Engineer: The target is a cysteine-rich VLP domain-containing protein from Eubacteriales, possibly a single domain of it. Its site mixes oily side chains with charged ones, so a nanobody must cover the first without stranding the second away from water or a partner.

The target sequence: MFESKCKSCLESVKTKRHVLKDEINDAIDKLSKNKNIKFVSDEVYEHRLLQCRECKYLELGTTCMQCGCFVEIRAKLRDLGCPLSKHKRWNPAK

The starting nanobody: QLQLVESGGGLVQPGGSLRLSCEASGFIDSINIMAWYRQAPGKQRELVAFILSRGGAAYADSVKGRFTISRDNAKNTVYLQMNSLRPEDTAIYYCAKYDDLIYIHRLAYWGKGTPVTVSS

Folding the sequences together gives this model.
């Protein structure tokens, strides 16, 4: 009854999602060039992302509610753990 | 000190529209992410939409196609245009700002919220 969706609004959603992916990838690229920042292996990264995918605090498939951070960026970082204060799903890597 | 002030909430009938505004003031030069959250009585606060500095954005599935987030960087303001409102959209809507995409000391700044009631 109240369900009404604008076609141009839905296309704007898709366009904004593409720009979002570009902004995230640019951030990852900048981080990879910082010698003070260590990335985990691809294997650890994928495992961390799997843990986040099953987490109730993941919003929009992108954002952890605990920090407001993008999990695709945070999970790359060796020295950070999951942002939960209790019952972390993953810890900083050695 | 960064301050976030929401406005534009109110009482509206199902099918109606509201436009929320969130004006950021104060000093922090690394403004990357602005977001709208909402919290209905008895429920957890949930992320509704967010927008980054170049306009990259995402929406919760429950609002996709009905809500539009936008920003005016010259005014340090983010907007949420809410169309085709439903009773389940009833909540207190909060604006949030995050300085950094990644870091362990990430600061989140919250507004005080603006109530939205969708009822006949």
């Amino acid at each position: 009854m109240f369900e009404s969706k604008c076609k141009s609004c839905l296309e704007s959603v898709k366009t904004k999602r593409h720009v979002l992916k570009d902004e995230i990838n640019d951030a990852i690229d900048k981080l990879s060039k910082n010698k003070n920042i260590k990335f985990v292996s691809d294997e650890v990264y994928e495992h961390r992302l799997l843990q986040c995918r099953e987490c109730k605090y993941l919003e929009l498939g992108t954002t952890c509610m605990q920090c407001g951070c993008f999990v695709e960026i945070r999970a790359k970082l060796r020295d950070l753990g999951c942002p939960l204060s209790k019952h972390k799903r993953w810890n900083p890597a050695k | 000190q960064l301050q976030l002030v929401e406005s534009g909430g109110g009482l509206v009938q199902p099918g109606g529209s509201l436009r929320l505004s969130c004006e950021a003031s104060g000093f922090i030069d690394s403004i990357n992410i602005m977001a709208w959250y909402r919290q209905a009585p008895g429920k957890q606060r949930e992320l509704v939409a967010f927008i980054l500095s170049r306009g990259g954005a995402a929406y919760a599935d429950s609002v996709k196609g009905r809500f539009t987030i936008s920003r005016d960087n010259a005014k340090n303001t983010v907007y949420l245009q809410m169309n085709s409102l439903r009773p389940e959209d009833t909540a207190i809507y909060y604006c949030a700002k995050y300085d950094d995409l990644i870091y362990i000391h990430r600061l989140a700044y919250w507004g005080k919220g603006t109530p939205v009631t969708v009822s006949s």

Analyst: All structures and binding outcomes here are computational predictions, not measurements. Numbering is sequential along each chain, with no antibody scheme. Edited residues are the binder's, and the residues they touch are the target's.

Engineer: Round one changes Ile102 to Leu and His105 to Arg, both in CDR3. What happens?

Analyst: Ile102 rests on the target's Leu31, while His105 has no regular partner. The pair ranks better and becomes the running best. Leu102 keeps Leu31, Arg105 remains unengaged, and the binder's Tyr103 gains the target's Phe70. The loop may settle differently, but neither edit can be credited alone.

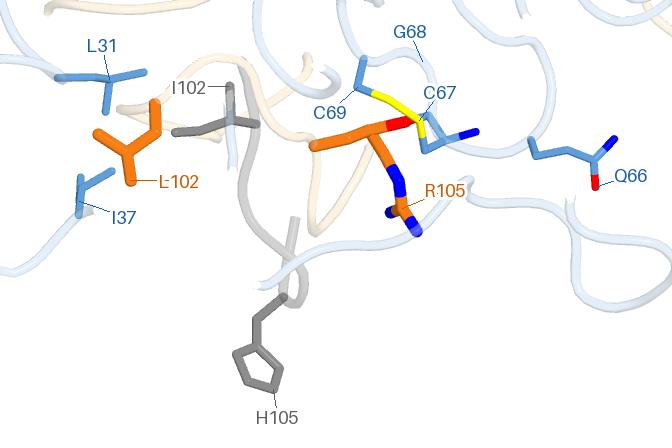
Ile102 to Leu and His105 to Arg near target Leu31 and Cys67, with the old binder overlaid on the new pose, old side chains gray, new ones orange and target residues blue. The close-ups each come from a single predicted structure, whose polar contacts are dashed; a bond that most other predictions lack is treated as absent in the text.

Engineer: What about Phe50 to Met with Ala57 to Tyr, in CDR2?

Analyst: Phe50 lies against Leu20, Leu60, Thr62, Thr63 and Phe70, and Ala57 touches Lys16, hydrogen-bonding backbone to backbone. The variant is far less likely to bind, by the model, which cannot place it reliably. Losing the ring may loosen the fit, or tyrosine may crowd the backbone pairing.

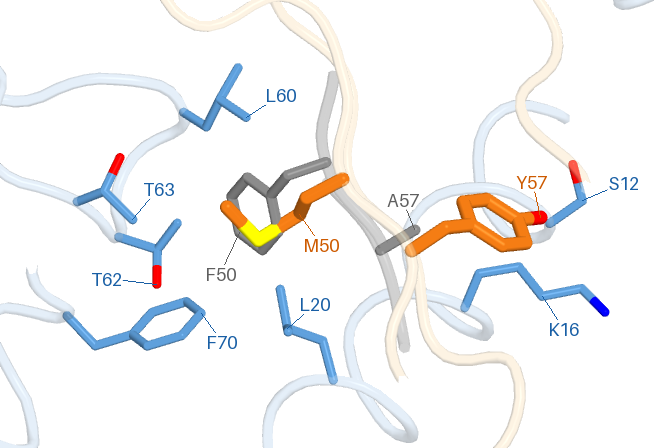
Phe50 to Met and Ala57 to Tyr, with target Lys16, Leu60 and Phe70.

Engineer: And Tyr98 to His with Asp99 to Leu?

Analyst: Neither CDR3 residue touches the target consistently. The ranking is about level, so the running best stands. The replacements find no partners either, which may explain the indifference, although the binder's Leu52 and Tyr103 lose Phe70.

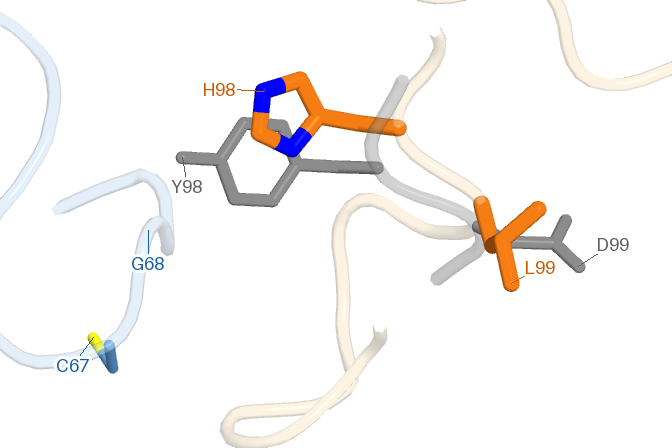
Tyr98 to His and Asp99 to Leu, with target Cys67 and Gly68.

Engineer: How do Leu52 to Lys and Tyr59 to Val fare?

Analyst: In CDR2, Leu52 meets Leu20, Glu23 and Phe70, while Tyr59 touches Val13 and hydrogen-bonds to Lys16. The modelled interface deteriorates sharply, leaving no dependable placement. A charge among oily residues could be costly, as could losing tyrosine's reach and hydroxyl.

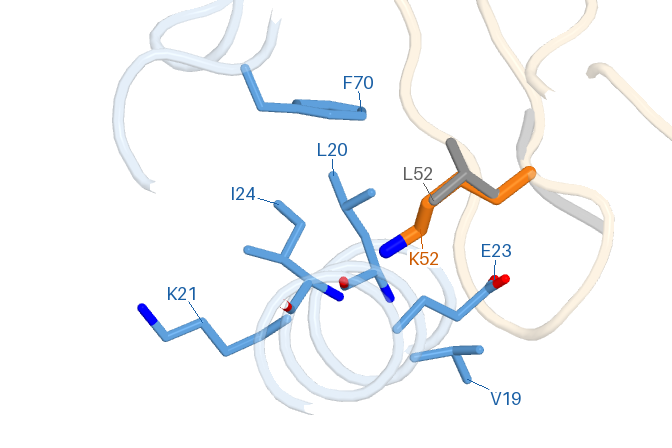
Leu52 to Lys, overlaid on the earlier pose, with target Leu20, Glu23 and Phe70.

Engineer: Round five is Ser53 to Glu with Arg105 to Asn.

Analyst: Ser53, in CDR2, only grazes Glu23, and Arg105 has no lasting contact. These edits are expected to reduce affinity. Glu53 still grazes Glu23, Asn105 stays free, and the binder's Leu47 loses Glu59. Repulsion between neighbouring acids is one possible cause.

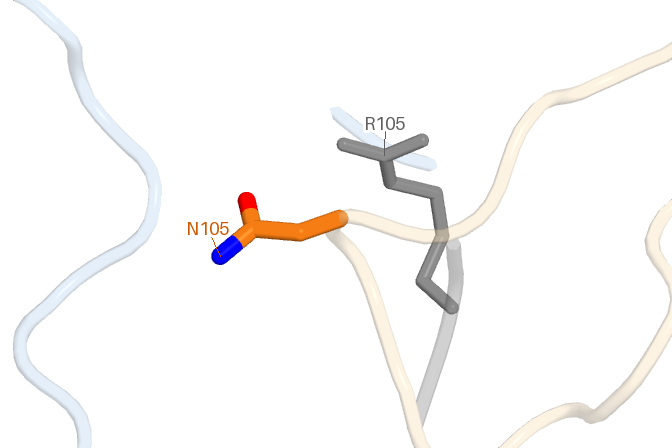
Arg105 to Asn, with the old binder overlaid on the new pose and no target residue near enough to draw.

Engineer: What of Leu52 to Tyr with Arg105 to Gly?

Analyst: Leu52 again starts against Leu20, Glu23 and Phe70, with Arg105 unengaged. This ranks far worse, and its docking is uncertain. With the lysine result, it hints that position 52 suits a modest hydrophobic side chain, though glycine could also slacken CDR3.

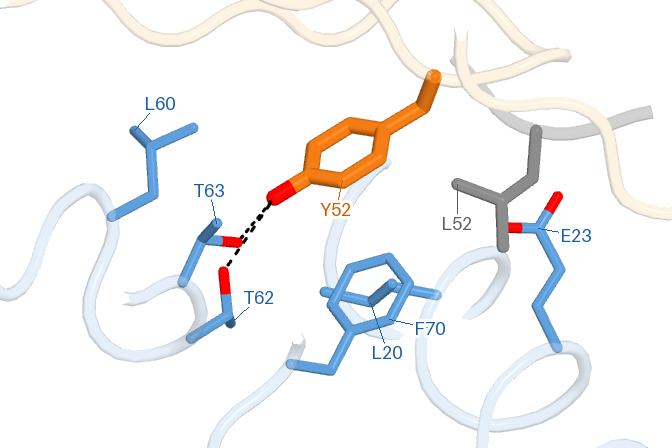
Leu52 to Tyr, with target Leu20, Glu23 and Phe70.

Engineer: And Ser53 to Arg with Arg105 to Tyr?

Analyst: Between them, the old residues offer only serine's brush with Glu23. The variant is expected to be a much weaker binder and has no trustworthy pose. The contacts do not explain this, though long side chains of either charge may fit poorly at 53.

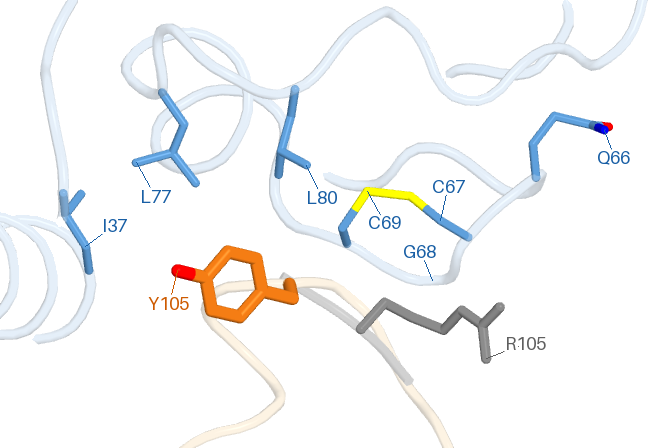
Arg105 to Tyr, with target Gln66, Cys67 and Leu80.

Engineer: Round eight pairs Gly55 to Glu with Ala57 to Tyr.

Analyst: Gly55, in CDR2, skims Lys16, Val19 and Glu23, and Ala57 pairs with Lys16's backbone. By the model, binding is far less likely, with no clear placement. Both variants carrying Tyr57 fare badly, suggesting limited room there, but Glu55 could also repel the target's Glu23.

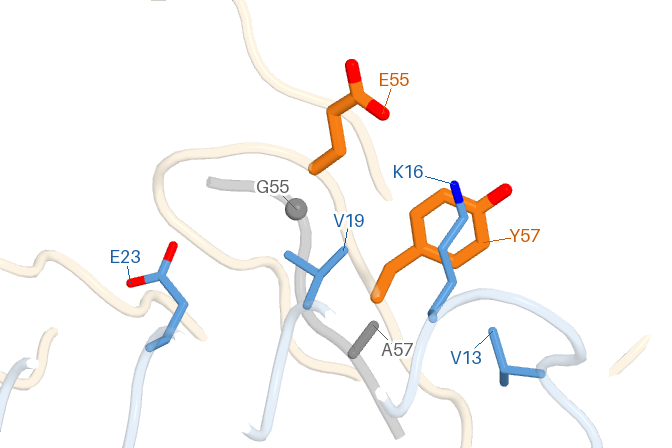
Gly55 to Glu and Ala57 to Tyr, with target Lys16, Val19 and Glu23.

Engineer: What comes of Phe50 to His with Ile104 to Pro?

Analyst: Phe50 touches Leu20, Leu60, Thr62, Thr63 and Phe70, while Ile104, in CDR3, leans on Leu77 and Leu80. The modelled interface improves, and both edits enter the running best. His50 retains Leu60 and Phe70 and hydrogen-bonds to Thr62, and Pro104 lies on Gly68 and Cys69. The binder's framework Leu47 gains Thr63, Met65 and a backbone hydrogen bond to Glu59, while its Tyr103 loses Phe70. Histidine plausibly suits this mixed patch as a flat ring with a polar edge, and proline may stiffen the loop, but their contributions cannot be separated.

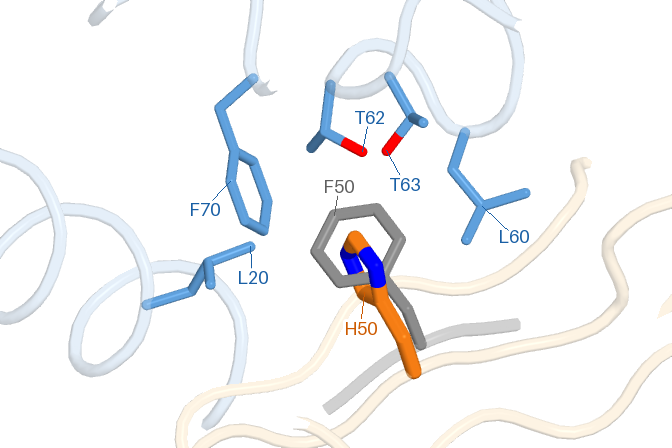
Phe50 to His, with target Leu60, Thr62 and Phe70.

Engineer: How about Arg54 to Gly with Gly56 to Ser?

Analyst: Both CDR2 residues hydrogen-bond to Glu23 through their backbones, and Arg54 forms salt bridges with Glu23 and Asp26. The edits are expected to reduce affinity greatly, and no reliable complex emerges. Glycine cannot make those bridges, and serine may disturb the turn.

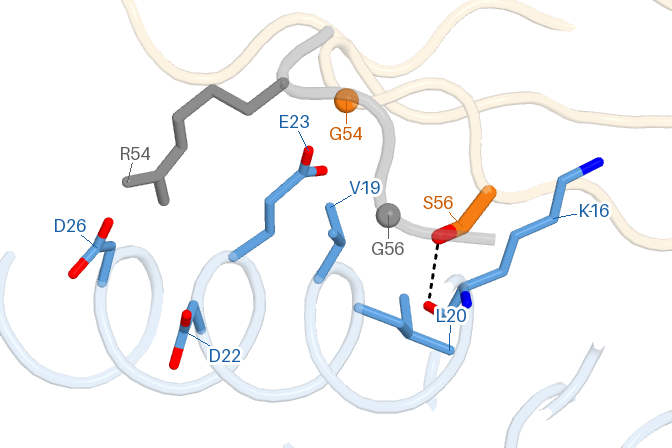
Arg54 to Gly and Gly56 to Ser, with target Glu23 and Asp26.

Engineer: Round eleven takes Ala58 to Asn and Leu102 to Ile.

Analyst: Ala58, in CDR2, touches Leu60, and Leu102 touches Leu31. The result ranks far worse. Asn58 adds Leu20 and a hydrogen bond to Leu60's backbone, Ile102 keeps Leu31, and the binder's Tyr98 reaches Gly68. However, the bonds from its His50 to Thr62 and its Leu47 to Glu59 disappear. A new hydrogen bond may cost more than it gives if it displaces others.

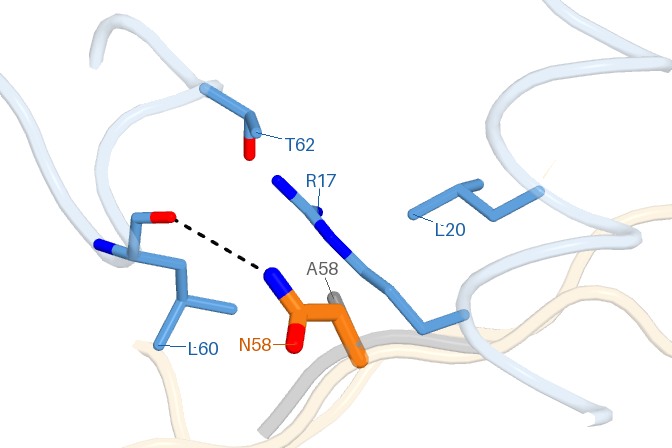
Ala58 to Asn, with target Leu20, Leu60 and Thr62.

Engineer: And Arg54 to Gly together with Leu102 to Ile?

Analyst: Arg54 bridges to Glu23 and Asp26, and Leu102 meets Leu31. This is expected to be a weaker binder. Gly54 keeps the backbone bond to Glu23, but the salt bridges go, as does the binder's Ser53 backbone bond to that acid. Ile102 adds Ile73 and the binder's Tyr103 gains Leu80, apparently without compensating. The drop is smaller than in round ten, which casts suspicion on Ser56 there.

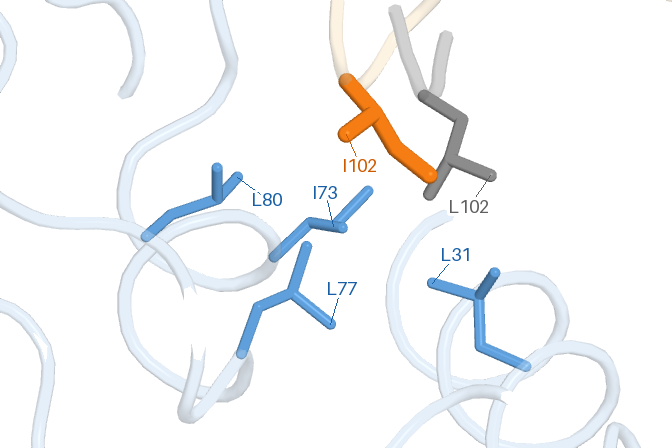
Leu102 to Ile, with target Leu31 and Ile73.

Engineer: What do Gly56 to Asn and Tyr103 to Arg do?

Analyst: Gly56's backbone bonds to Glu23, while Tyr103 just brushes Leu77. The modelled interface deteriorates severely, and the pose is unresolved. The CDR2 turn may need glycine's backbone freedom, though the new CDR3 charge could contribute.

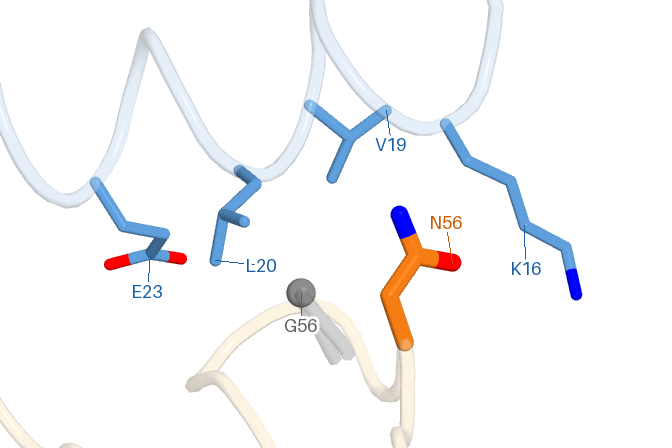
Gly56 to Asn, with target Val19, Leu20 and Glu23.

Engineer: And Gly56 to Val with Leu102 to Glu?

Analyst: The old residues engage Glu23 and Leu31, respectively. The model finds this variant far less likely to bind and gives no firm placement. Valine may crowd the target helix, and glutamate puts a charge beside an oily residue.

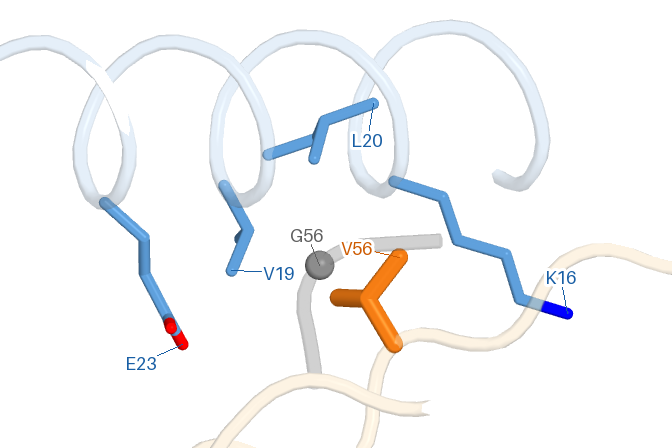
Gly56 to Val, with target Lys16, Val19 and Glu23.

Engineer: What about Gly56 to Ile with Leu102 to Asp?

Analyst: The starting contacts are again Glu23 and Leu31. It ranks far worse, without a credible docking. Branched bulk at 56 and an acid at 102 are both plausible causes, and the running best remains that of round nine.

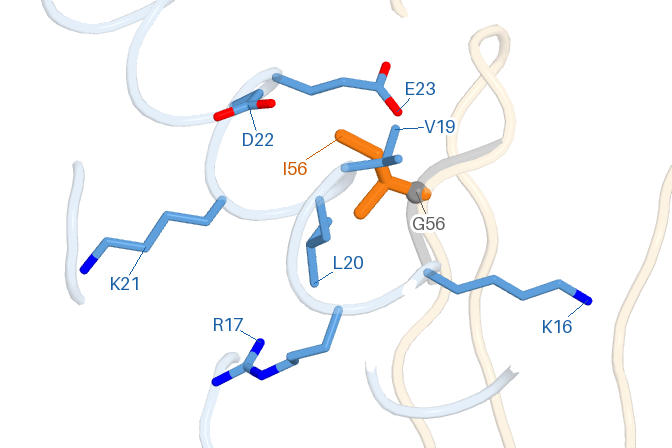
Gly56 to Ile, overlaid on the earlier pose, with target Val19, Leu20 and Glu23.

Engineer: Round sixteen changes Tyr98 to Phe and Leu101 to Tyr.

Analyst: In CDR3, Tyr98 has no stable partner, and Leu101 touches Phe70 and Ile73. The pair is expected to enhance affinity and is carried forward. Tyr101 keeps both contacts, adds Ala27 and hydrogen-bonds backbone to backbone with Phe70. The binder's Leu102 trades Leu31 for Ile73, Arg74 and Leu77, while its Leu47 loses Thr63 and Met65. The larger side chain at 101 may reseat the loop, although Phe98, still unengaged, could help indirectly.

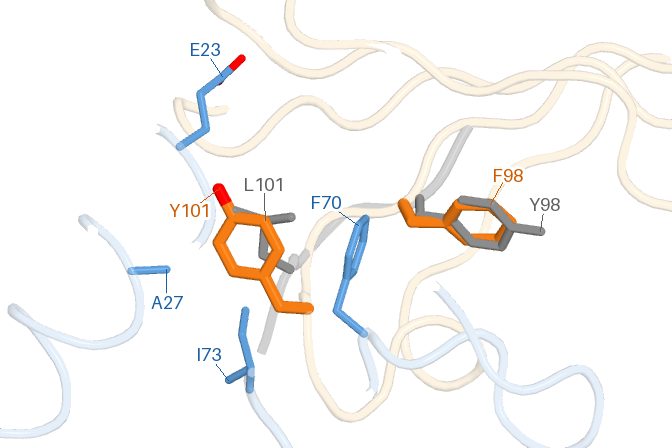
Leu101 to Tyr and Tyr98 to Phe, with target Ala27, Phe70 and Ile73.

Engineer: Which design is best overall?

Analyst: That one, carrying His50, Phe98, Tyr101, Leu102, Pro104 and Arg105. It ranks far better than the start, and its interface is predicted with confidence.

Its sequence: QLQLVESGGGLVQPGGSLRLSCEASGFIDSINIMAWYRQAPGKQRELVAHILSRGGAAYADSVKGRFTISRDNAKNTVYLQMNSLRPEDTAIYYCAKFDDYLYPRRLAYWGKGTPVTVSS

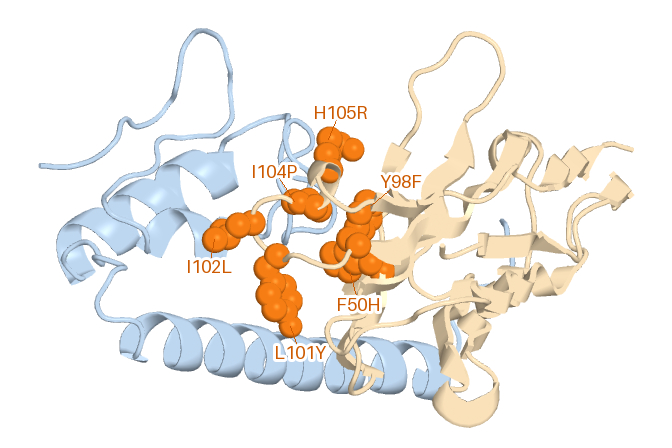
The whole final complex, with the target pale blue, the binder pale orange and side chains that differ from the start as orange spheres.

Engineer: So what does this target want from a binder?

Analyst: Since every edit comes paired, preferences at single positions are inferences. In CDR2, the predictions favor a ring at 50 that can hydrogen-bond to Thr62, leucine at 52 against Leu20 and Phe70, and arginine at 54 facing Glu23 and Asp26. They favor small residues around these, with Ser53, Gly56 and Ala57 bringing their backbones to Glu23 or Lys16.

In CDR3, they favor tyrosine at 101 over Ala27, Phe70 and Ile73, leucine at 102 beside Ile73 and Leu77, and proline at 104 against Cys67 through Cys69. Arg105 ends up hydrogen-bonded to the target's Met65 backbone. The predictions argue against enlarging positions 53 or 55 through 58, especially 56, against charges at 52 or 102, and against giving up Arg54's salt bridges.